# Designing a minibinder against Cmr5

The target is Cmr5 from Alicyclobacillus, a protein associated with the CRISPR type III-B/RAMP module. The binding site is largely helical and joins two separate stretches of its chain.

Target sequence: MQPRAVQWLQRAKNLVREAADTRVRSEYASLARGLPALLHQSGLFQTIAYLESRSRRASNNPTAHGLVLAHLASLLSPFTGMKELKTDELTQMKLHEYLVVSRLSLEAASWLKRMVEIQFGDEEEPHA

Starting binder, 64 residues: MSEEETAERIRDFFDRLERGEPIDEEEAEEVVRLALGTKDEDLRADLRRYSPGNLRELRILFLR

A model of the two together, with the target as the first chain:
């Protein structure tokens, strides 16, 4: 419990800083602010499916949905043992594993949201 | 088991899950099946507060 909060604080801080340096920082911030609510409303599978479907690129540029998905997966990786979080992998989990990962995803999403609020909230961000 | 006892069991399971207590697969399957069968709308609303709140999703993925 204590080690997880400290680890996720540090990692979420760095992940959000990475997103701040991208063309999609504003959309990333909007997604991250809404991610905990989306998980509550839709559940883990539908949320990951949504992010996955919108993460596809027409170019080499990252999408905000792809970054959010990658960042969520990164925070969860010590518990899932996986580098990526995809719907195919979610369907392979046992029920108890899925329930635990779903609970942890809410915590991870909350840290991403908090770090966006801290890092973007201290700067007036242009709306572009 | 009464509906009140069933609801209490379901809430206790998800409270334990939220606290990070170990979760047994057989218990998880039983509790999710009970939750899918409930007619208690207050319980269904409460379950959306817990992750994972989407019982239809759980039925599709795990309880065919």
């Amino acid at each position: 419990m204590q080690p997880r909060a400290v680890q996720w604080l540090q990692r979420a801080k760095n992940l959000v800083r990475e997103a701040a340096d991208t063309r999609v920082r504003s959309e990333y911030a909007s997604l991250a602010r809404g991610l905990p609510a989306l998980l509550h409303q839709s559940g883990l599978f539908q949320t990951i499916a949504y992010l996955e479907s919108r993460s596809r690129r027409a170019s080499n540029n990252p999408t905000a949905h792809g970054l959010v998905l990658a960042h969520l997966a990164s925070l969860l990786s010590p518990f899932t043992g996986m580098k990526e979080l995809k719907t195919d992998e979610l369907t392979q989990m046992k029920l108890h594993e899925y329930l635990v990962v779903s609970r942890l995803s809410l915590e991870a999403a909350s840290w991403l949201k908090r770090m966006v609020e801290i890092q973007f909230g201290d700067e007036e961000e242009p709306h572009a | 088991m009464s509906e009140e006892e069933t609801a209490e069991r379901i809430r206790d399971f998800f409270d334990r899950l939220e606290r990070g207590e170990p979760i047994d697969e057989e218990e998880a399957e039983e509790v999710v099946r009970l939750a899918l069968g409930t007619k208690d709308e207050d319980l269904r609303a409460d379950l959306r507060r817990y992750s994972p709140g989407n019982l239809r999703e759980l039925r599709i993925l795990f309880l065919r």

All structures and binding outcomes here are computed, with no affinity measurements behind them. Each step makes substitutions in the baseline, the best binder so far.

## Step 1: L17V/P52V/N54E

Leu17, in binder helix 1, packs against target Leu99 and Val100, and its backbone hydrogen-bonds to Arg103. In the binder's loop after helix 3, Pro52 rests on target Ser102 and Asn54 grazes Ser42 and Gly43.

This variant is predicted to underperform the baseline by far. It has no reliable docked position, so the cause is uncertain, though valine may be too short at 17.

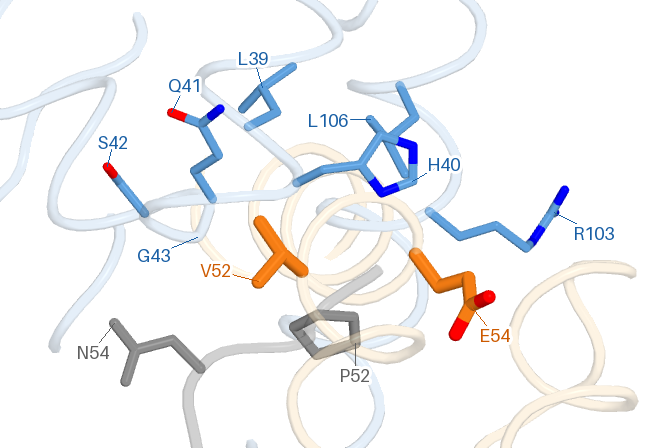
P52V/N54E, overlaid on the earlier pose near target His40, Gly43 and Leu106, with old side chains gray, new ones orange and target residues blue. In every panel, a dashed line is a polar contact in that particular model; the text goes by what most predictions agree on, which may be fewer bonds.

## Step 2: F13K/L63H

Phe13, in helix 1, lies against target Leu99, while Leu63, at the binder's tail, brushes Leu95.

The variant is expected to bind far less strongly. No dependable pose emerges, perhaps because polar side chains make poor partners for these leucines.

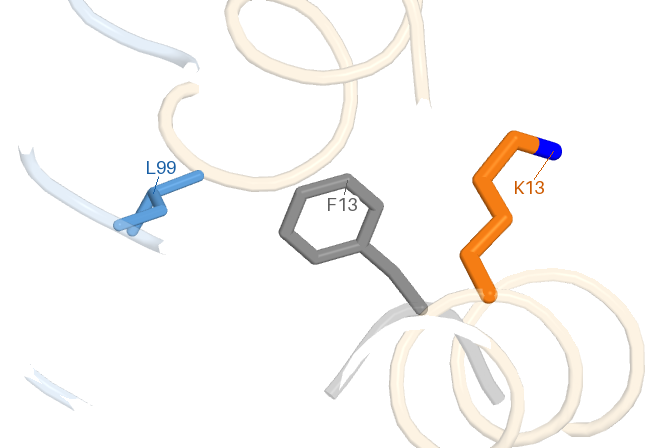
F13K beside target Leu99.

## Step 3: E18Y/G20R/A28F/F62Y

Glu18 packs on target Arg103, which Gly20 just reaches. Ala28 in helix 2 meets target Leu95, and Phe62 in helix 4 covers Lys94, Leu95 and Tyr98.

The predicted outcome is a large loss, with no convincing complex. Every replacement is bigger, so crowding is plausible.

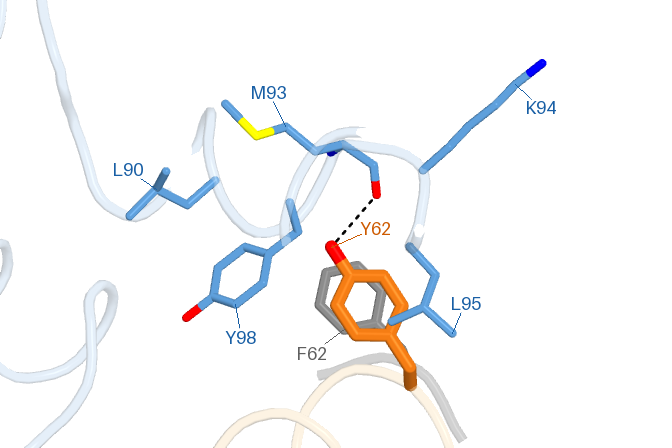
F62Y among target Met93, Lys94, Leu95 and Tyr98.

## Step 4: E41P/S51A

Glu41, in binder helix 3, makes no lasting target contact. Loop residue Ser51 lightly touches target Leu99 and Ser102.

Predicted binding goes up, and this becomes the baseline. Pro41 and Ala51 make much the same contacts as their predecessors, so the effect seems indirect. Binder Glu18 now forms a salt bridge with target Arg103 and Tyr50 packs on Leu99, although Ala28 and Leu58 lose some packing and Arg49 approaches the like-charged Arg103.

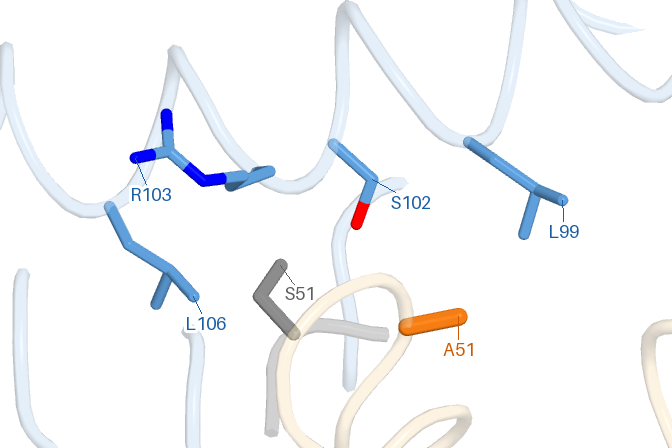
S51A near target Leu99, Ser102 and Arg103.

## Step 5: A28G/R49E/G53R/L61F

Ala28 skims target Leu95 and His96, and Arg49 sits near Arg103. Loop residue Gly53 shares a backbone hydrogen bond with target His40, while Leu61 in helix 4 packs on Phe45.

The computed verdict is much worse, and docking is unresolved. Glu49 should suit the nearby positive charge, but arginine may not fit where Gly53 approaches the target so closely.

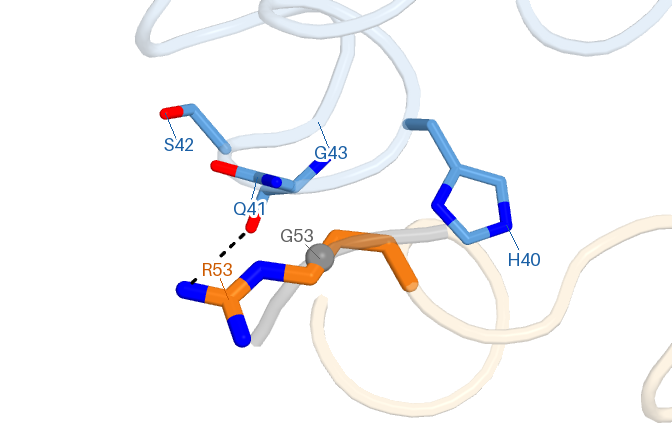
G53R beside target His40, Gln41, Ser42 and Gly43.

## Step 6: E25D/N54D

Glu25, in helix 2, packs on target Lys94. Asn54 has no persistent partner here.

The variant shows essentially unchanged predicted binding, and the baseline stays. Asp25 adds a salt bridge to target Lys94 and a hydrogen bond to His96, while Asp54 remains unengaged. Extra polar contacts may merely repay the cost of shedding water.

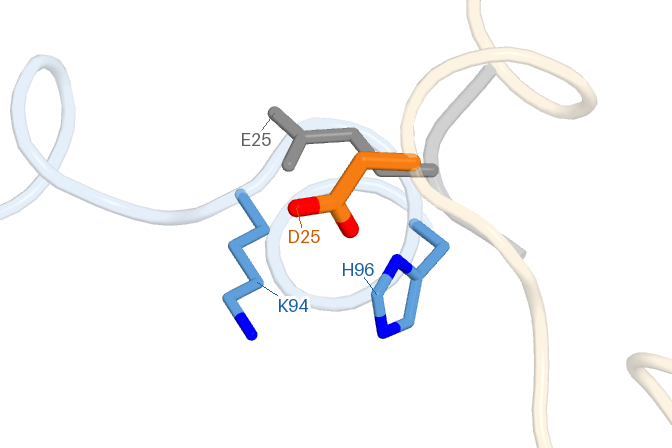
E25D with target Lys94 and His96.

## Step 7: Y50W/N54D/E57T

Tyr50, in helix 3, packs on target Leu99 and Arg103, with backbone hydrogen bonds to Ser102 and Arg103. Asn54 is free of steady contacts. Glu57, in helix 4, touches target Phe45 and hydrogen-bonds to Gln46.

This binder is predicted to outperform the baseline, and replaces it. Trp50 keeps the tyrosine's interactions and also reaches target Val100. Asp54 packs on target Gly43 and Tyr98, hydrogen-bonding to Tyr98 and the Leu44 backbone, while Thr57 keeps only Phe45. Binder Ala28, Leu61 and Phe62 gain packing too. Since Asp54 was idle in step 6, its contacts apparently depend on the accompanying substitutions.

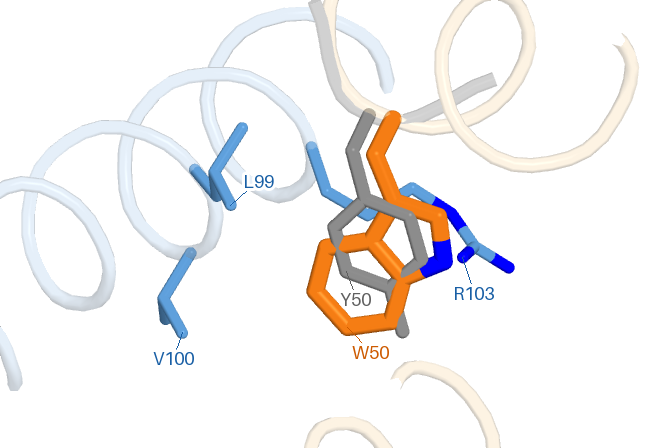
Y50W against target Leu99, Val100 and Arg103.

## Step 8: E25D/E29K/R49A/L55D

Glu25 now hydrogen-bonds to target His96 and the backbone of Leu95 and His96. Glu29, also in helix 2, packs on Leu95. Arg49 remains near target Arg103, and Leu55 in helix 4 has no steady contact.

The variant is predicted to bind more strongly, and is carried forward. Asp25 preserves the hydrogen bonds and adds packing on target His96, Lys29 still meets Leu95, and Asp55 stays off the interface. Ala49 removes a like-charge pairing, a plausible benefit that cannot be separated from the other changes.

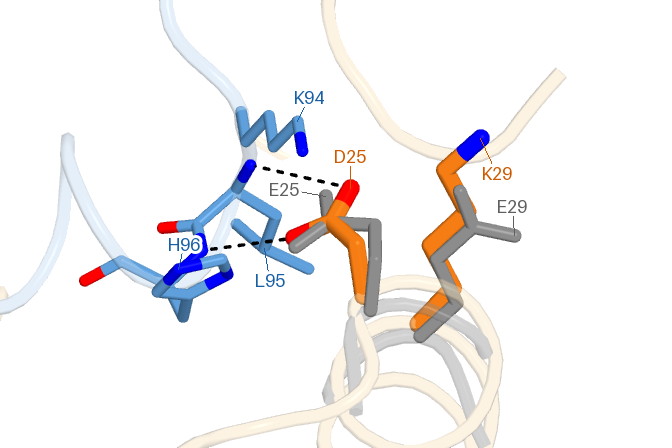
E25D/E29K beside target Lys94, Leu95 and His96.

## Step 9: A28S/K29S/L47I/L58R

Ala28 and Lys29 both pack on target Leu95. Leu47 in helix 3 grazes Leu99, and Leu58 in helix 4 rests on Tyr98.

Relative to the baseline, the modelled outcome is a heavy loss, without a trustworthy pose. The serines offer Leu95 little nonpolar surface, and Arg58 may bury a charge.

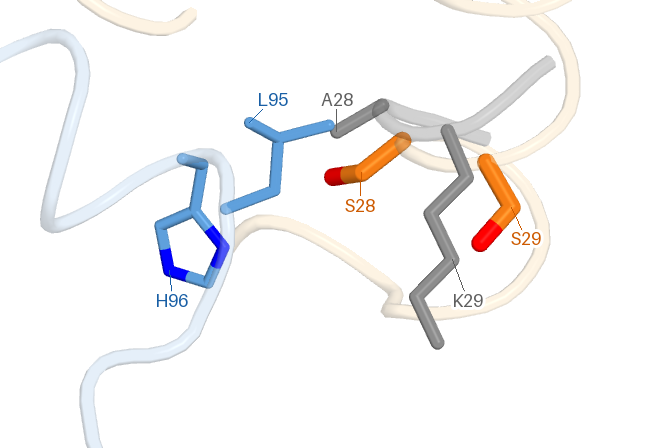
A28S/K29S, overlaid on the earlier pose beside target Leu95 and His96.

## Step 10: F13L/L47V/D54I

Phe13 packs on target Leu99, which Leu47 brushes. Asp54 hydrogen-bonds to target Tyr98 and the Leu44 backbone.

Predicted binding drops sharply. The smaller Leu13 and Val47 lose touch with the target, and Ile54, whose side chain cannot hydrogen-bond, only grazes Leu99. Binder Trp50 also loses its backbone bonds and its Val100 contact, suggesting that these anchors support one another.

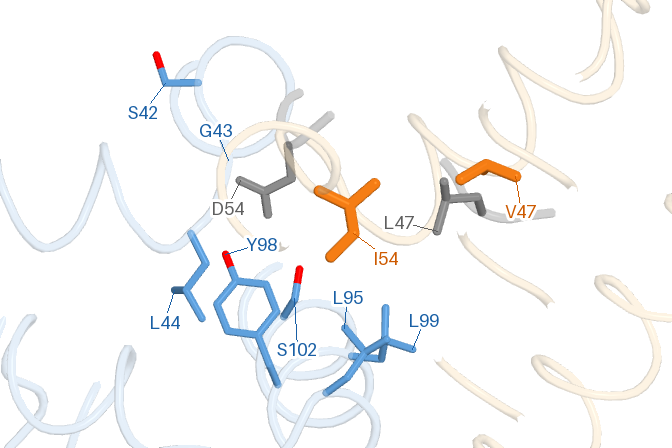
D54I/L47V near target Gly43, Leu44, Tyr98 and Leu99.

## Step 11: D25H/A28W

Asp25 hydrogen-bonds where the target helix begins, at Leu95 and His96. Ala28 fits against Leu95.

The prediction is far worse. His25 loses those bonds, Trp28 scarcely meets Leu95, and binder Leu17 leaves target Val100. The bulkier pair may hold helix 2 away from the surface.

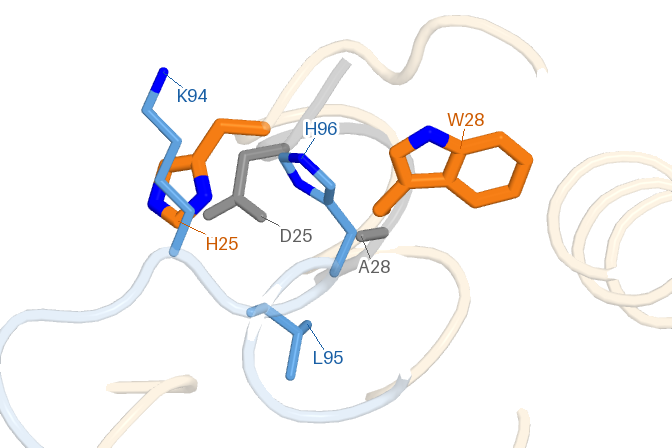
D25H/A28W facing target Lys94, Leu95 and His96.

## Step 12: D25E/V31I/D54Q/F62Y

Asp25 and Asp54 hold their hydrogen bonds to the target, Val31 in helix 2 has no regular partner, and Phe62 covers target Lys94, Leu95 and Tyr98.

The variant shows reduced predicted binding, a milder setback than in step 11. Glu25 loses its packing and backbone bond with target His96, and Ile31 remains unengaged. Yet Gln54 keeps its bonds and adds one to target Ser102, while Tyr62 bonds to the Met93 backbone. The contacts do not clearly explain the loss.

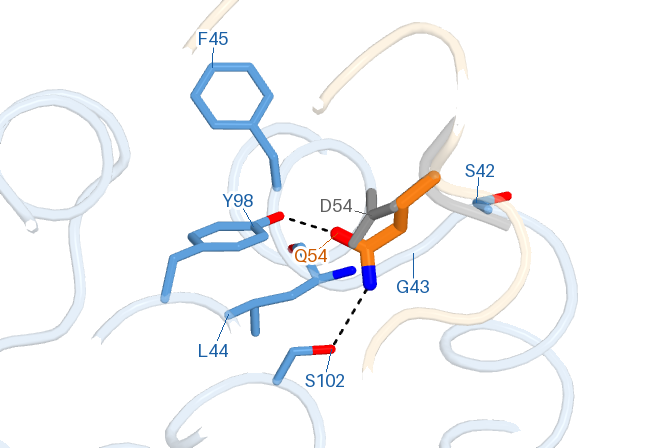
D54Q among target Gly43, Leu44, Tyr98 and Ser102.

## Step 13: D25W/A51N/F62I

Asp25 and Phe62 both contact target Lys94 and Leu95, and Ala51 lies lightly against Leu99 and Ser102.

This binder is expected to fall far short of the baseline. Its pose shifts: Trp25 lands on target His96, Glu97 and Val100, Ile62 only grazes Arg103, and Asn51 loses contact. Binder Trp50 leaves Leu99 and Val100. Losing both grips on Lys94 and Leu95 may let the binder slide.

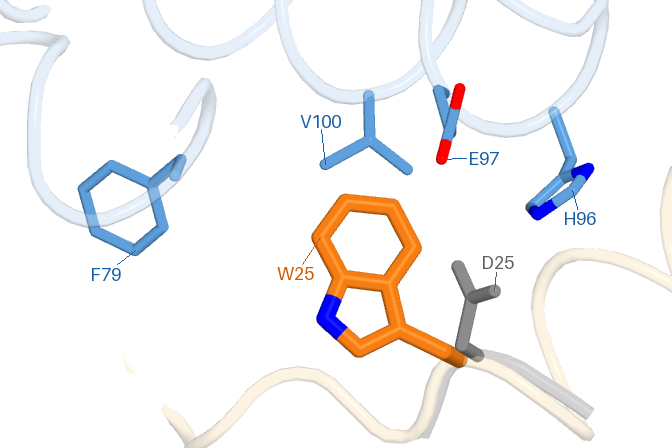
D25W near target His96, Glu97 and Val100, with the old binder overlaid on the new pose.

## Step 14: W50L/P52T/G53N

Trp50 spans target Leu99, Val100 and Arg103. Pro52 now packs on His40 and Leu106, and Gly53 skirts target His40 through Gly43.

The variant is predicted to bind much more weakly. Asn53 bonds to the target backbone at His40 and Gln41, but Leu50 and Thr52 make only glancing contacts, and binder Asp54 loses its Leu44 bond. The new bonds seem poor compensation for the lost packing.

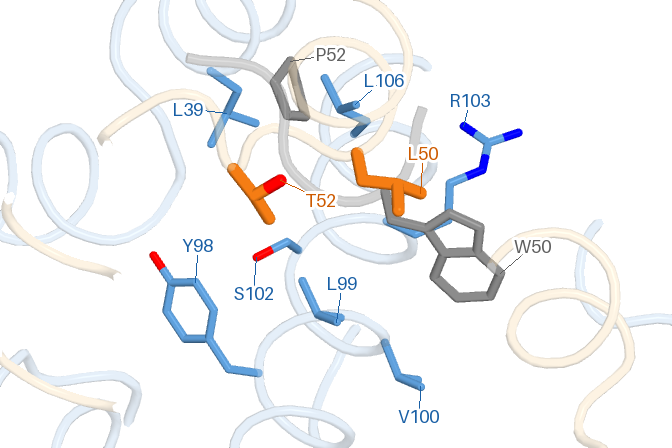
W50L/P52T near target Leu99, Val100, Arg103 and Leu106.

## Step 15: F14Y/P52V

Phe14, in helix 1, just touches target Leu99. Pro52 sits against His40 and Leu106.

The computed outcome is a large loss. Val52 actually adds packing on target Leu39 and a backbone bond with Gly43, but Tyr14 makes no steady contact, binder Leu17 loses Val100, and Asp54 loses its Leu44 bond. Proline's rigidity may help position the loop, though Tyr14 could equally be responsible.

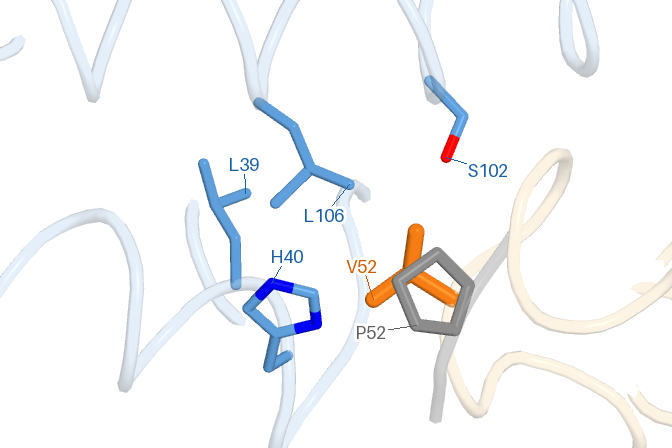
P52V among target Leu39, His40, Ser102 and Leu106.

## Step 16: D25Y/L47Y

Asp25 packs and hydrogen-bonds at the start of the target helix, and Leu47 grazes target Leu99.

Predicted binding falls steeply. Tyr25 still packs on target Lys94, Leu95 and His96 but forms no hydrogen bonds, and Tyr47 loses contact. Packing alone seems insufficient at 25, although Tyr47 may also disturb the binder's fold.

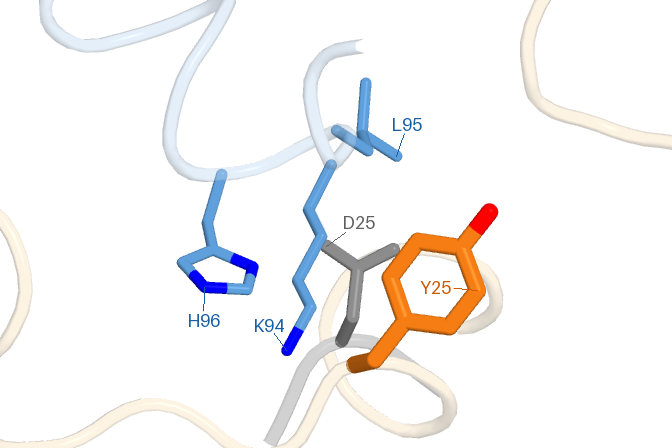
D25Y against target Lys94, Leu95 and His96.

## The resulting design

The best binder comes from step 8 and carries E25D/E29K/E41P/R49A/Y50W/S51A/N54D/L55D/E57T. It is predicted to bind far better than the starting design, with a confidently modelled interface.

Final sequence: MSEEETAERIRDFFDRLERGEPIDDEEAKEVVRLALGTKDPDLRADLRAWAPGDDRTLRILFLR

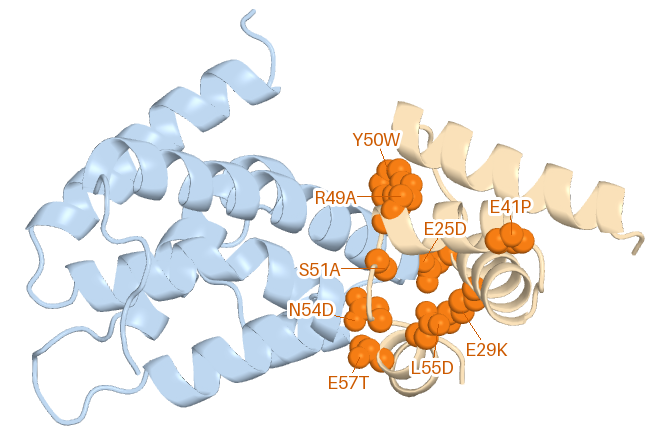
The whole final complex, with the target pale blue, the binder pale orange and side chains that differ from the start as orange spheres.

## What this target wants from a binder

The predictions favor nonpolar cover along the target helix bearing Leu95, Tyr98, Leu99 and Val100. Binder Phe13, Leu17 and the broad ring of Trp50 cover Leu99. A small Ala28 joins Lys29 and Val32 at Leu95, Leu58 and Phe62 meet Tyr98, and Thr57 and Leu61 extend the surface to target Phe45.

Around this patch they favor short hydrogen-bond acceptors: binder Asp25 at the start of the target helix, and Asp54 at Tyr98 and the Leu44 backbone. Near target Arg103, they favor acidic Glu18 and neutral Ala49, with Pro52 and Gly53 retained in the adjoining binder loop.

The changes to avoid appear to be rings at binder positions 25 and 28, smaller side chains at 13, 17 and 50, a nonpolar residue at 54, and positive charges at 13 and 58. Every substitution was tested alongside others, so these preferences remain inferences.